# Pairing a minibinder with a strand of an acyl-CoA thioesterase

An exposed β-strand offers a binder backbone hydrogen bonds, but the surrounding side chains must also be accommodated. On the acyl-CoA thioesterase from Nitriliruptor sp., that meant a surface running from hydrophobic to acidic, with arginine-bearing loops nearby. All structures and changes in binding described here were predicted by computation, and none was observed in an experiment.

Target sequence: MPTTLRVRFHELDPYGHVNHAVYLTYLEVARIDHLAARGIDLLELAGRTGAQLVVAGIEVDELAAAVAGDELTVTCTLQERRRASARFVQEIHREASVLVRARVRTAMIDPAGRAVALPEELVTAMEGPVAR

Starting minibinder, 84 residues: SESVKQELARLYREQYGDDFDEEEFEEMLKEADELFFAPYYNDEQAYLIIKVEFPTGGNRKRYHFIFFRVPKELAESLIEEFNS

Co-folded model of the target and the binder:
């Protein structure tokens, strides 16, 4: 389920390009939206379980630059799920053009900083259809 | 800074276990460009971040970030040694 957003002027670096940290934020919002559409509130899950779904790694291809005023669509697709982690493939589009392609590894991390099994409800949500 | 890379591999294995490909991680470390930290909400921990940026042609940019949560003092020492 794609997320639509608009590039803001303050999101540009001094050279007029979207800061790569901003792209990471766009990708995060889309992952949050992906799980929310499937019934998972990550903040609520973390509070209840004591473990957090965090980003362990991100690979990013910036294929073309976004500029202020661009309306972007951010996709999120589960590529692979393991016991304690999941990998998402994400793209940022301006109309038909792909501006950014990313692969994001997430991991479920307990308070001690150790990877723990993904909660069953999170697994079901990641692999399931959009909830109501 | 082979000793830093060995410590990063130890932290990676300790934190992420069997869910991550250790061999792939070590290959990427050979190409690591930058090591820095970001604040964590308590003052005893930090995010240690490994950035790898790959040369590409034209307007294309490719980079990879890896994130660890570590004691702040360890992050500071690793970053200092890596950048020396």
């Amino acid at each position: 389920m794609p997320t639509t957003l608009r590039v803001r002027f303050h999101e540009l670096d001094p050279y007029g390009h979207v800061n790569h940290a901003v792209y990471l934020t766009y990708l995060e919002v889309a992952r949050i939206d992906h799980l929310a559409a499937r019934g998972i509130d990550l903040l609520e899950l973390a509070g209840r379980t004591g473990a957090q779904l965090v980003v362990a790694g991100i690979e990013v291809d910036e294929l073309a630059a976004a500029v202020a005023g661009d309306e972007l669509t951010v996709t999120c697709t589960l590529q692979e799920r393991r016991r304690a982690s999941a990998r998402f493939v994400q793209e940022i589009h301006r109309e038909a053009s792909v501006l950014v392609r990313a692969r994001v590894r997430t991991a479920m991390i307990d308070p001690a900083g150790r990877a723990v099994a993904l909660p069953e409800e999170l697994v079901t949500a990641m692999e399931g259809p959009v909830a109501r | 800074s082979e000793s830093v890379k060995q410590e990063l591999a130890r932290l990676y294995r300790e934190q992420y276990g069997d869910d991550f490909d250790e061999e792939e991680f070590e290959e990427m470390l050979k190409e690591a460009d930058e090591l820095f930290f970001a604040p964590y909400y308590n003052d005893e921990q930090a995010y240690l971040i490994i950035k790898v940026e790959f040369p590409t042609g034209g307007n294309r940019k490719r980079y990879h970030f890896i994130f660890f949560r570590v004691p702040k003092e360890l992050a500071e020492s690793l970053i200092e040694e890596f950048n020396s």

The binder's third strand initially paired with the target between Ala56 and Glu62. Its first helix lay against target Ala107 and Ile109, and the following loop met target Arg82 through Ser85. Mutations, all in the binder, were chosen by a script and applied to the best design so far.

## 1. D19E and T56L

Binder loop residue Asp19 hydrogen-bonded along target Arg82 to Ser85, while Thr56, in the second strand, had no lasting target contact. The pair was predicted to be beneficial relative to the start and was carried forward.

Glu19 kept most of those hydrogen bonds, Leu56 rested against target Asp61, and binder Arg62 gained a salt bridge to target Glu59. The added contacts may explain the gain, though neither mutation was tested alone.

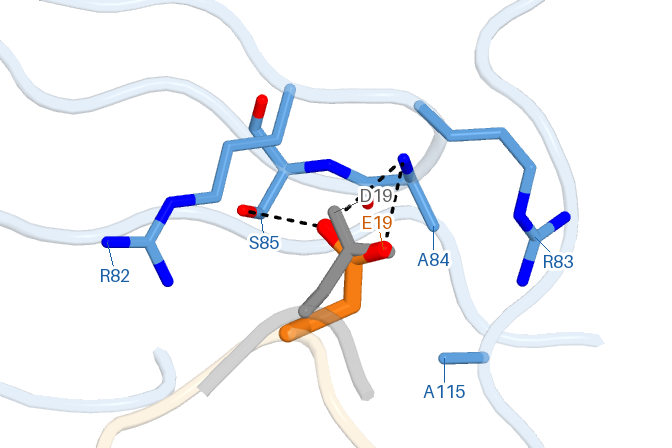
D19E beside target Arg82 to Ser85, with the old side chain gray, the new one orange and target residues blue. The close-ups each come from a single predicted structure, whose polar contacts are dashed; only those that persist from model to model count as bonds in the text.

## 2. F20V and F36S

Binder loop residue Phe20 lay against target Ala56 and Arg105, whereas first-strand Phe36 had no regular partner on the target. This design came out ahead in the prediction, and both mutations were kept.

Val20 only grazed the target, and Ser36 stayed unengaged. Binder Lys51 gained packing against target His20, while binder Arg69 lost its hydrogen bonds to the target backbone. These contacts did not clearly explain the improvement.

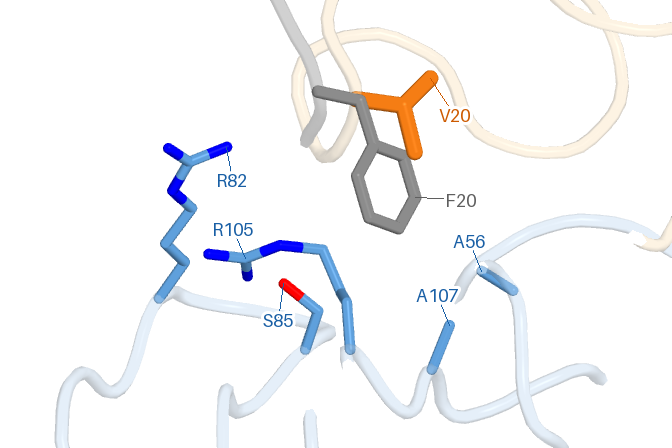
F20V near target Ala56, Arg82 and Arg105.

## 3. Q15R and Y63R

Binder Gln15, in the first helix, shared a backbone hydrogen bond with target Ala115. Third-strand Tyr63 paired with target Val60 and touched His20 and Glu62. The mutations were predicted to be deleterious and were dropped.

Arg63 formed a salt bridge with target Glu62, but Arg15 sat close to target Arg114, and binder Lys51 lost target His20. Charge repulsion and lost packing may have outweighed the new ion pair.

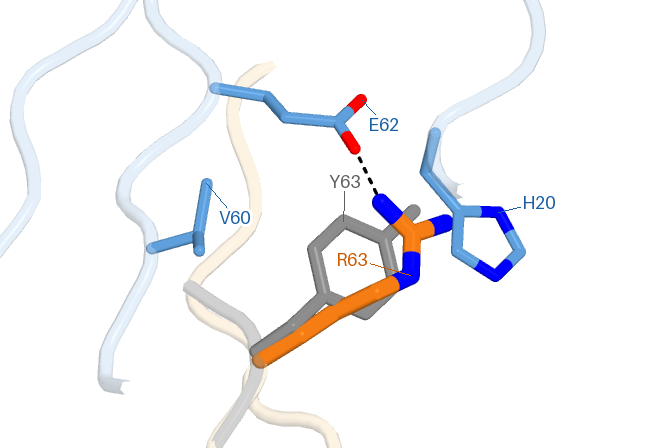
Y63R with target His20, Val60 and Glu62.

## 4. E14D and R62M

Both original binder residues formed salt bridges: first-helix Glu14 with target Arg114, and third-strand Arg62 with target Glu59 and Asp61. In the prediction, the design fell behind the best design so far.

Asp14 and Met62 scarcely reached those partners. Aspartate was probably too short, and methionine had no charge to offer the acids.

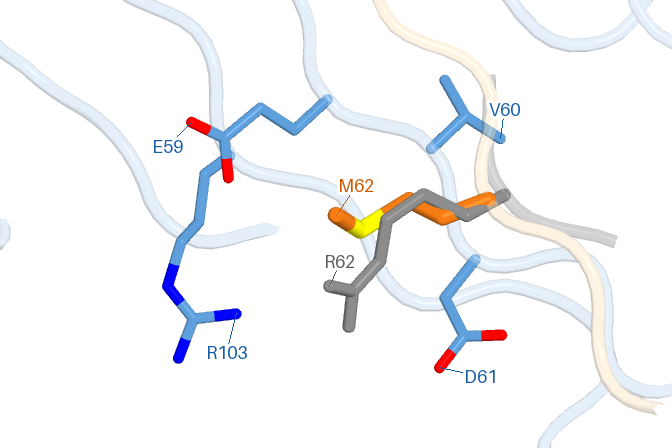
R62M beside target Glu59, Asp61 and Arg103.

## 5. R62H, Y63L and F65N

Along the binder's third strand, Arg62 bridged the target's acids, Tyr63 touched target His20 and Glu62, and Phe65 nestled against target His20, Leu24 and Ile58. The combination was predicted to be deleterious and was set aside.

His62 hydrogen-bonded to target Asp61 without a salt bridge, Leu63 lost target Glu62, and Asn65 retained only target Ile58. Backbone pairing survived, suggesting that the cost lay in the side chains.

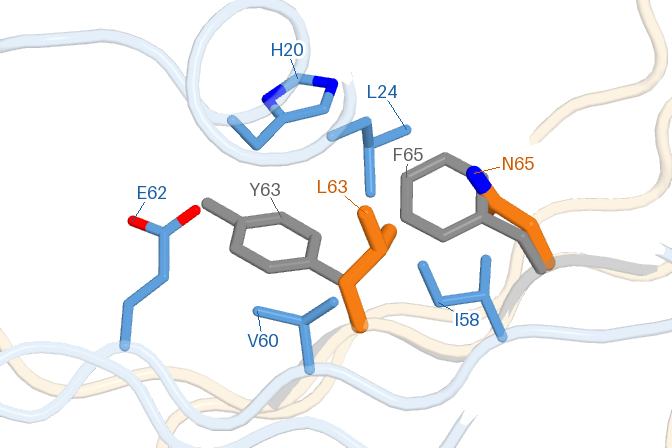
Y63L and F65N among target His20, Leu24, Ile58 and Glu62.

## 6. E19V and R62H

Binder Glu19 hydrogen-bonded to the backbone of target Ala84 and Ser85 and to the serine's hydroxyl, while Arg62 paired with target Glu59 and Asp61. The design came out far behind in the prediction.

Val19 could hydrogen-bond only through its backbone, and His62 again made no salt bridge. Binder Glu14 also lost its bridge to target Arg114. Weakening separate polar patches together probably accounted for the large setback.

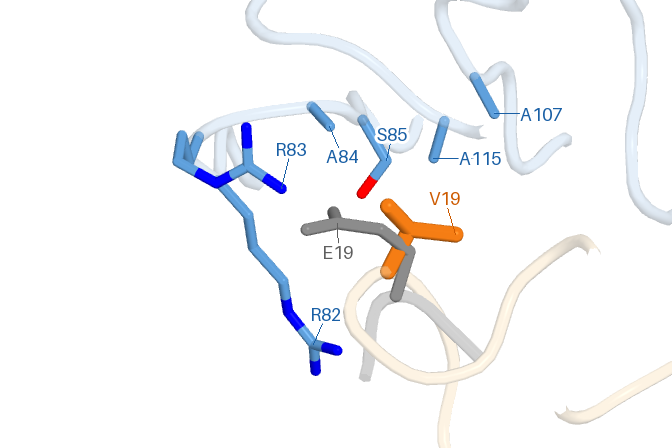
E19V next to target Arg82 to Ser85.

## 7. R62L and F67M

Binder Arg62 engaged the acidic end of the target strand, and third-strand Phe67 covered target Val55 and Ile58 at the hydrophobic end. Replacing them was predicted to be deleterious.

Leu62 merely leaned on target Asp61. Met67 touched target Val55 and Ala56, but neither it nor binder Phe65 still packed against target Ile58. Lost charge pairing and thinner hydrophobic cover were both plausible causes.

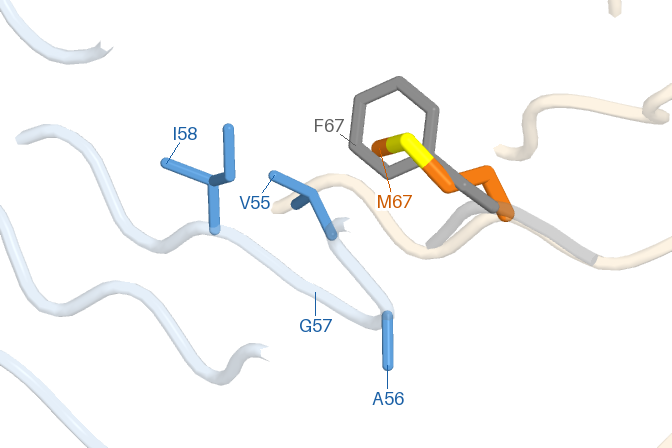
F67M alongside target Val55 to Ile58.

## 8. K61H, R62L and F65H

Binder Lys61 paired its backbone with target Glu62, next to the salt bridges of Arg62, and Phe65 contacted target His20, Leu24 and Ile58. The prediction placed this design far behind the best design so far.

His61 lost the backbone bond, Leu62 the salt bridges, and His65 the contacts with target His20 and Leu24. The binder strand seemed to have lost support along much of its length.

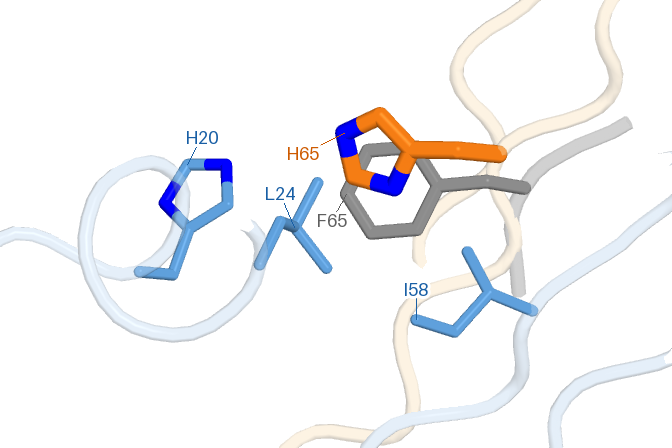
F65H facing target His20, Leu24 and Ile58.

## 9. I66T and F67A

In the binder's third strand, Ile66 only brushed target Ala56 and Gly57, while Phe67 lay over target Val55 and Ile58. These mutations were predicted to be deleterious and were not retained.

Thr66 remained peripheral. Ala67 kept the backbone bond to target Ala56 but none of the ring's packing, a likely cost, although threonine may also have affected the binder's own fold.

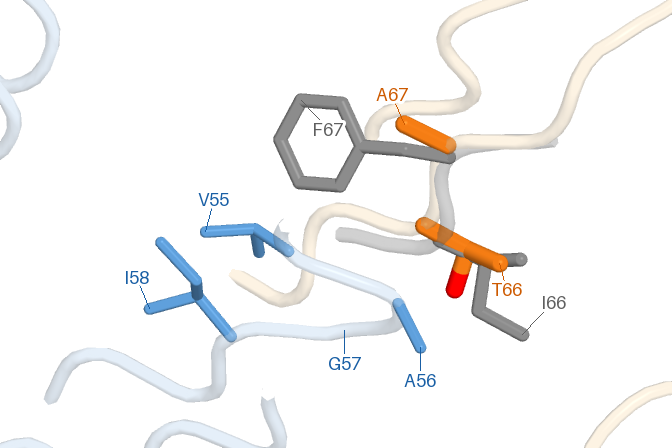
F67A and I66T beside target Val55 to Ile58.

## 10. R62V and F67I

Binder Arg62 formed ion pairs with target Glu59 and Asp61, and Phe67 combined hydrophobic packing with a backbone bond to target Ala56. The predicted effect was strongly deleterious.

Val62 instead touched target His20 and paired with target Val60, while Ile67 had no persistent contact. Those had been binder Tyr63's partners, so the strand may have slipped in register.

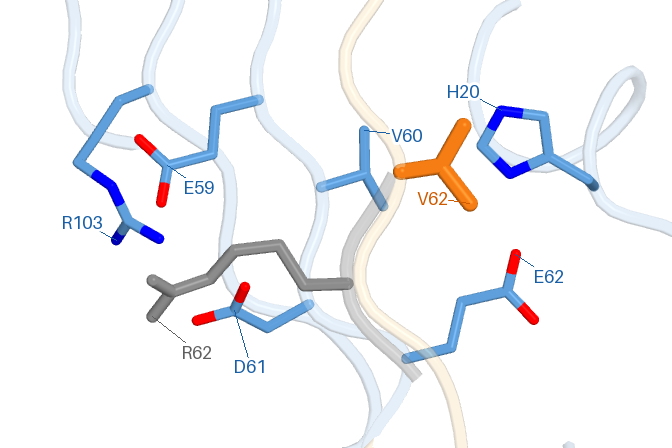
R62V with target His20 and Glu59 to Glu62.

## 11. E19H and K51S

Binder Glu19 hydrogen-bonded to target Ala84 and Ser85, and second-strand Lys51 both packed against and hydrogen-bonded to target His20. This design trailed by a wide margin in the prediction.

His19 bonded to target Arg83 but did not reproduce the carboxylate's network. Ser51 left target His20, and binder Glu14 lost its salt bridge. Either mutation could have contributed.

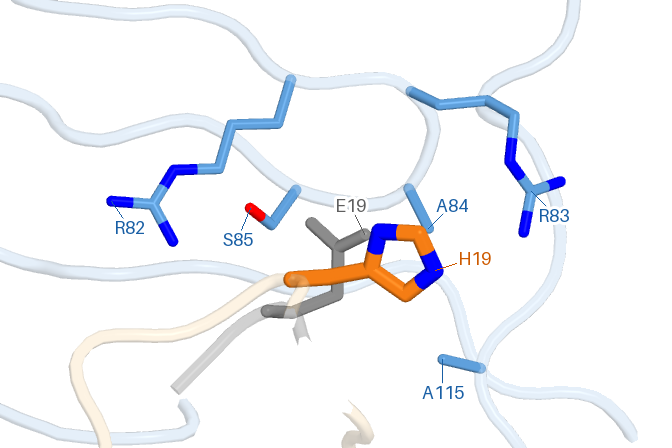
E19H near target Arg82 to Ser85.

## 12. R62V and I66H

Binder Arg62 bridged target Glu59 and Asp61, while Ile66 skimmed target Ala56 and Gly57. The pair came out behind in the prediction.

Val62 touched target Asp61 without charge pairing, His66 stayed marginal, and binder Phe65 lost packing against target Ile58. The missing salt bridges probably mattered. The milder result than in design 10 suggested that R62V alone did not explain that larger loss.

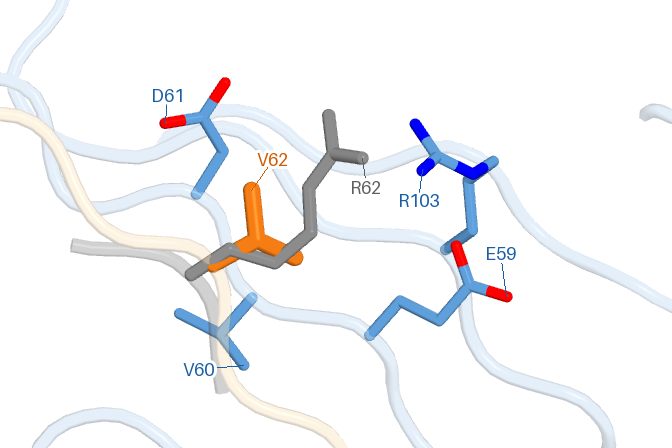
R62V beside target Glu59, Val60, Asp61 and Arg103.

## 13. E19R and K51V

Binder Glu19 sat against target Ala84 and Ser85, and Lys51 against target His20. The mutations were predicted to be strongly deleterious.

Arg19 lost the hydrogen bonds and lay near the like charge of target Arg105, while Val51 hardly reached target His20. Binder Glu14's salt bridge disappeared again. Reversing the charge probably suited this arginine-rich region poorly.

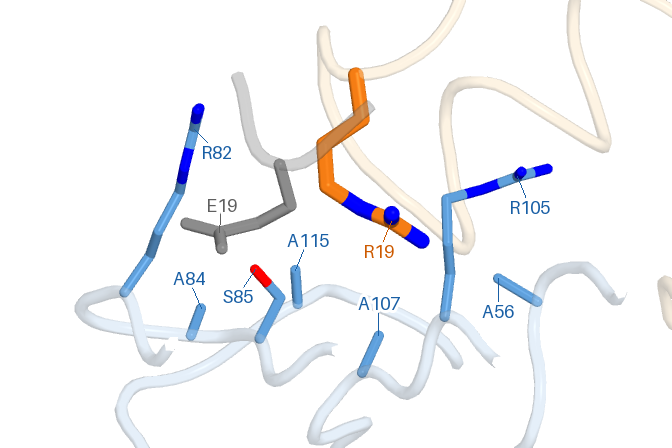
E19R among target Arg82, Ala84, Ser85 and Arg105.

## 14. Q15M, Q45Y and E76R

Binder Gln15 met target Ala115 through its backbone. Gln45, in the second strand, and Glu76, in the third helix, had no sustained target contact. The combination was predicted to be beneficial and became the best design so far.

Met15 kept the backbone bond and added packing against target Ile109, and binder Tyr41 gained a hydrogen bond to the backbone of target Pro111. Tyr45 and Arg76 remained outside the interface. Methionine's hydrophobic contact was a plausible cause, but its effect was not isolated.

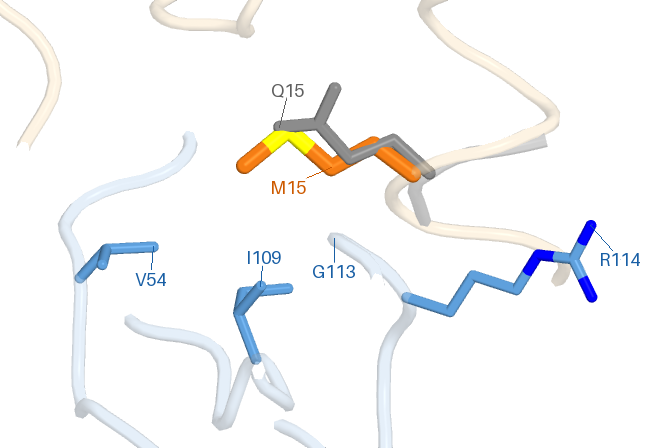
Q15M near target Val54, Ile109 and Arg114.

## 15. E19Q, V20Y and L56I

Binder Glu19 bonded to target Ala84 and Ser85, Val20 made only glancing contacts, and Leu56 touched target Asp61. The design came out behind design 14 in the prediction.

Gln19 preserved the hydrogen bonds, Ile56 kept its contact, and Tyr20 packed against target Ala56, Ser85 and Arg105 and bonded to the backbone of Thr106. Losing the charge at position 19, or binder Arg62's bridge to target Glu59, may have outweighed these additions.

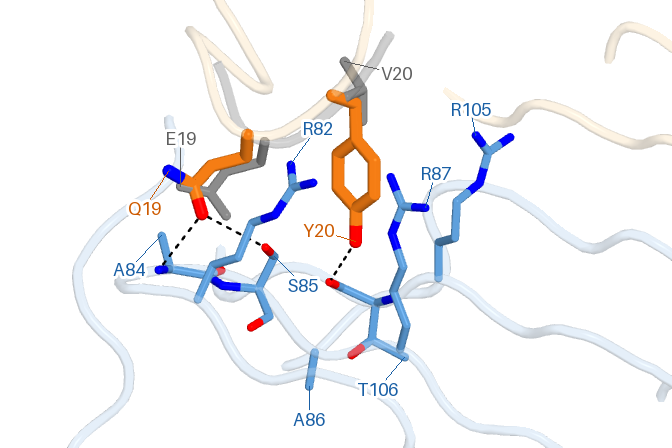
E19Q and V20Y with target Ala84, Ser85, Arg105 and Thr106.

## 16. E19F, H64K and I66L

Binder Glu19 hydrogen-bonded around target Ser85, third-strand His64 rested on target Glu59, and Ile66 lay at the fringe of the interface. The set was predicted to be strongly deleterious and was discarded.

Phe19 exchanged hydrogen bonds for packing against target Ser85, Arg105, Ala107 and Ala115. Lys64 gained a salt bridge to target Glu59, and Leu66 stayed peripheral. The new contacts apparently could not replace the polar network.

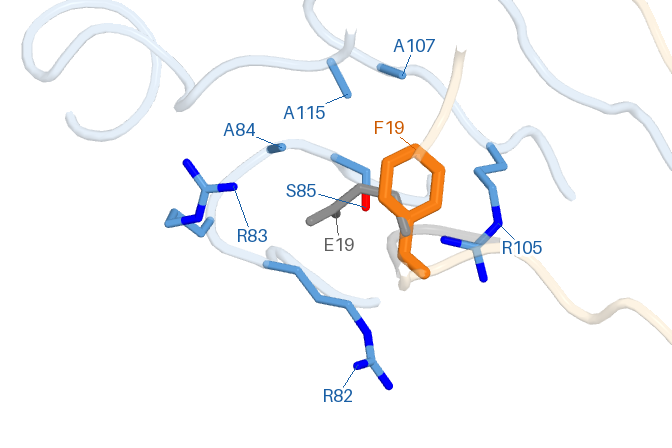
E19F beside target Ser85, Arg105, Ala107 and Ala115.

## What the predictions favored

Design 14 was the overall best and came out far ahead of the start in the prediction. It carried Q15M, D19E, F20V, F36S, Q45Y, T56L and E76R.

Final sequence: SESVKQELARLYREMYGDEVDEEEFEEMLKEADELSFAPYYNDEYAYLIIKVEFPLGGNRKRYHFIFFRVPKELARSLIEEFNS

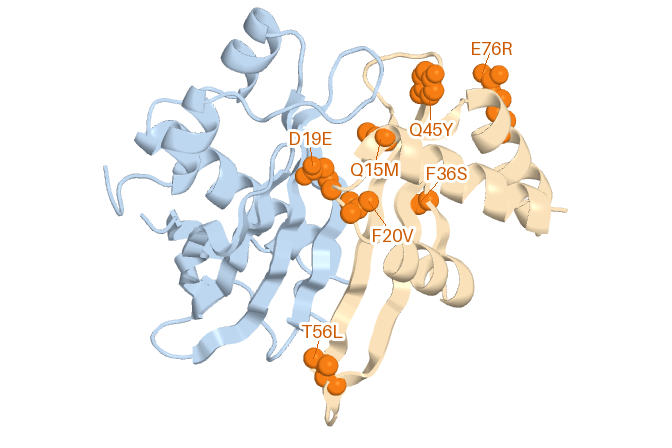
The final complex, with the target pale blue, the binder pale orange and side chains that differ from the start as orange spheres.

Because mutations always came in groups, preferences at single positions remained inferences. The predictions favored a paired binder strand whose side chains matched the target's chemistry: arginine at 62 for target Glu59 and Asp61, tyrosine at 63 for target His20 and Glu62, and phenylalanines at 65 and 67 for the hydrophobic surface of target Leu24, Val55 and Ile58.

Beyond that strand, they favored glutamate at binder position 19 to accept hydrogen bonds from target Ala84 and Ser85, glutamate at 14 for target Arg114, and lysine at 51 for target His20. Nonpolar Met15, Val20 and Leu56 each entered the binder with a predicted gain.

The predictions argued against removing the binder's charge at 19 or 62, replacing the aromatic residues at 63, 65 and 67, or placing arginine beside the target's own arginines. New contacts elsewhere did not make up for such changes.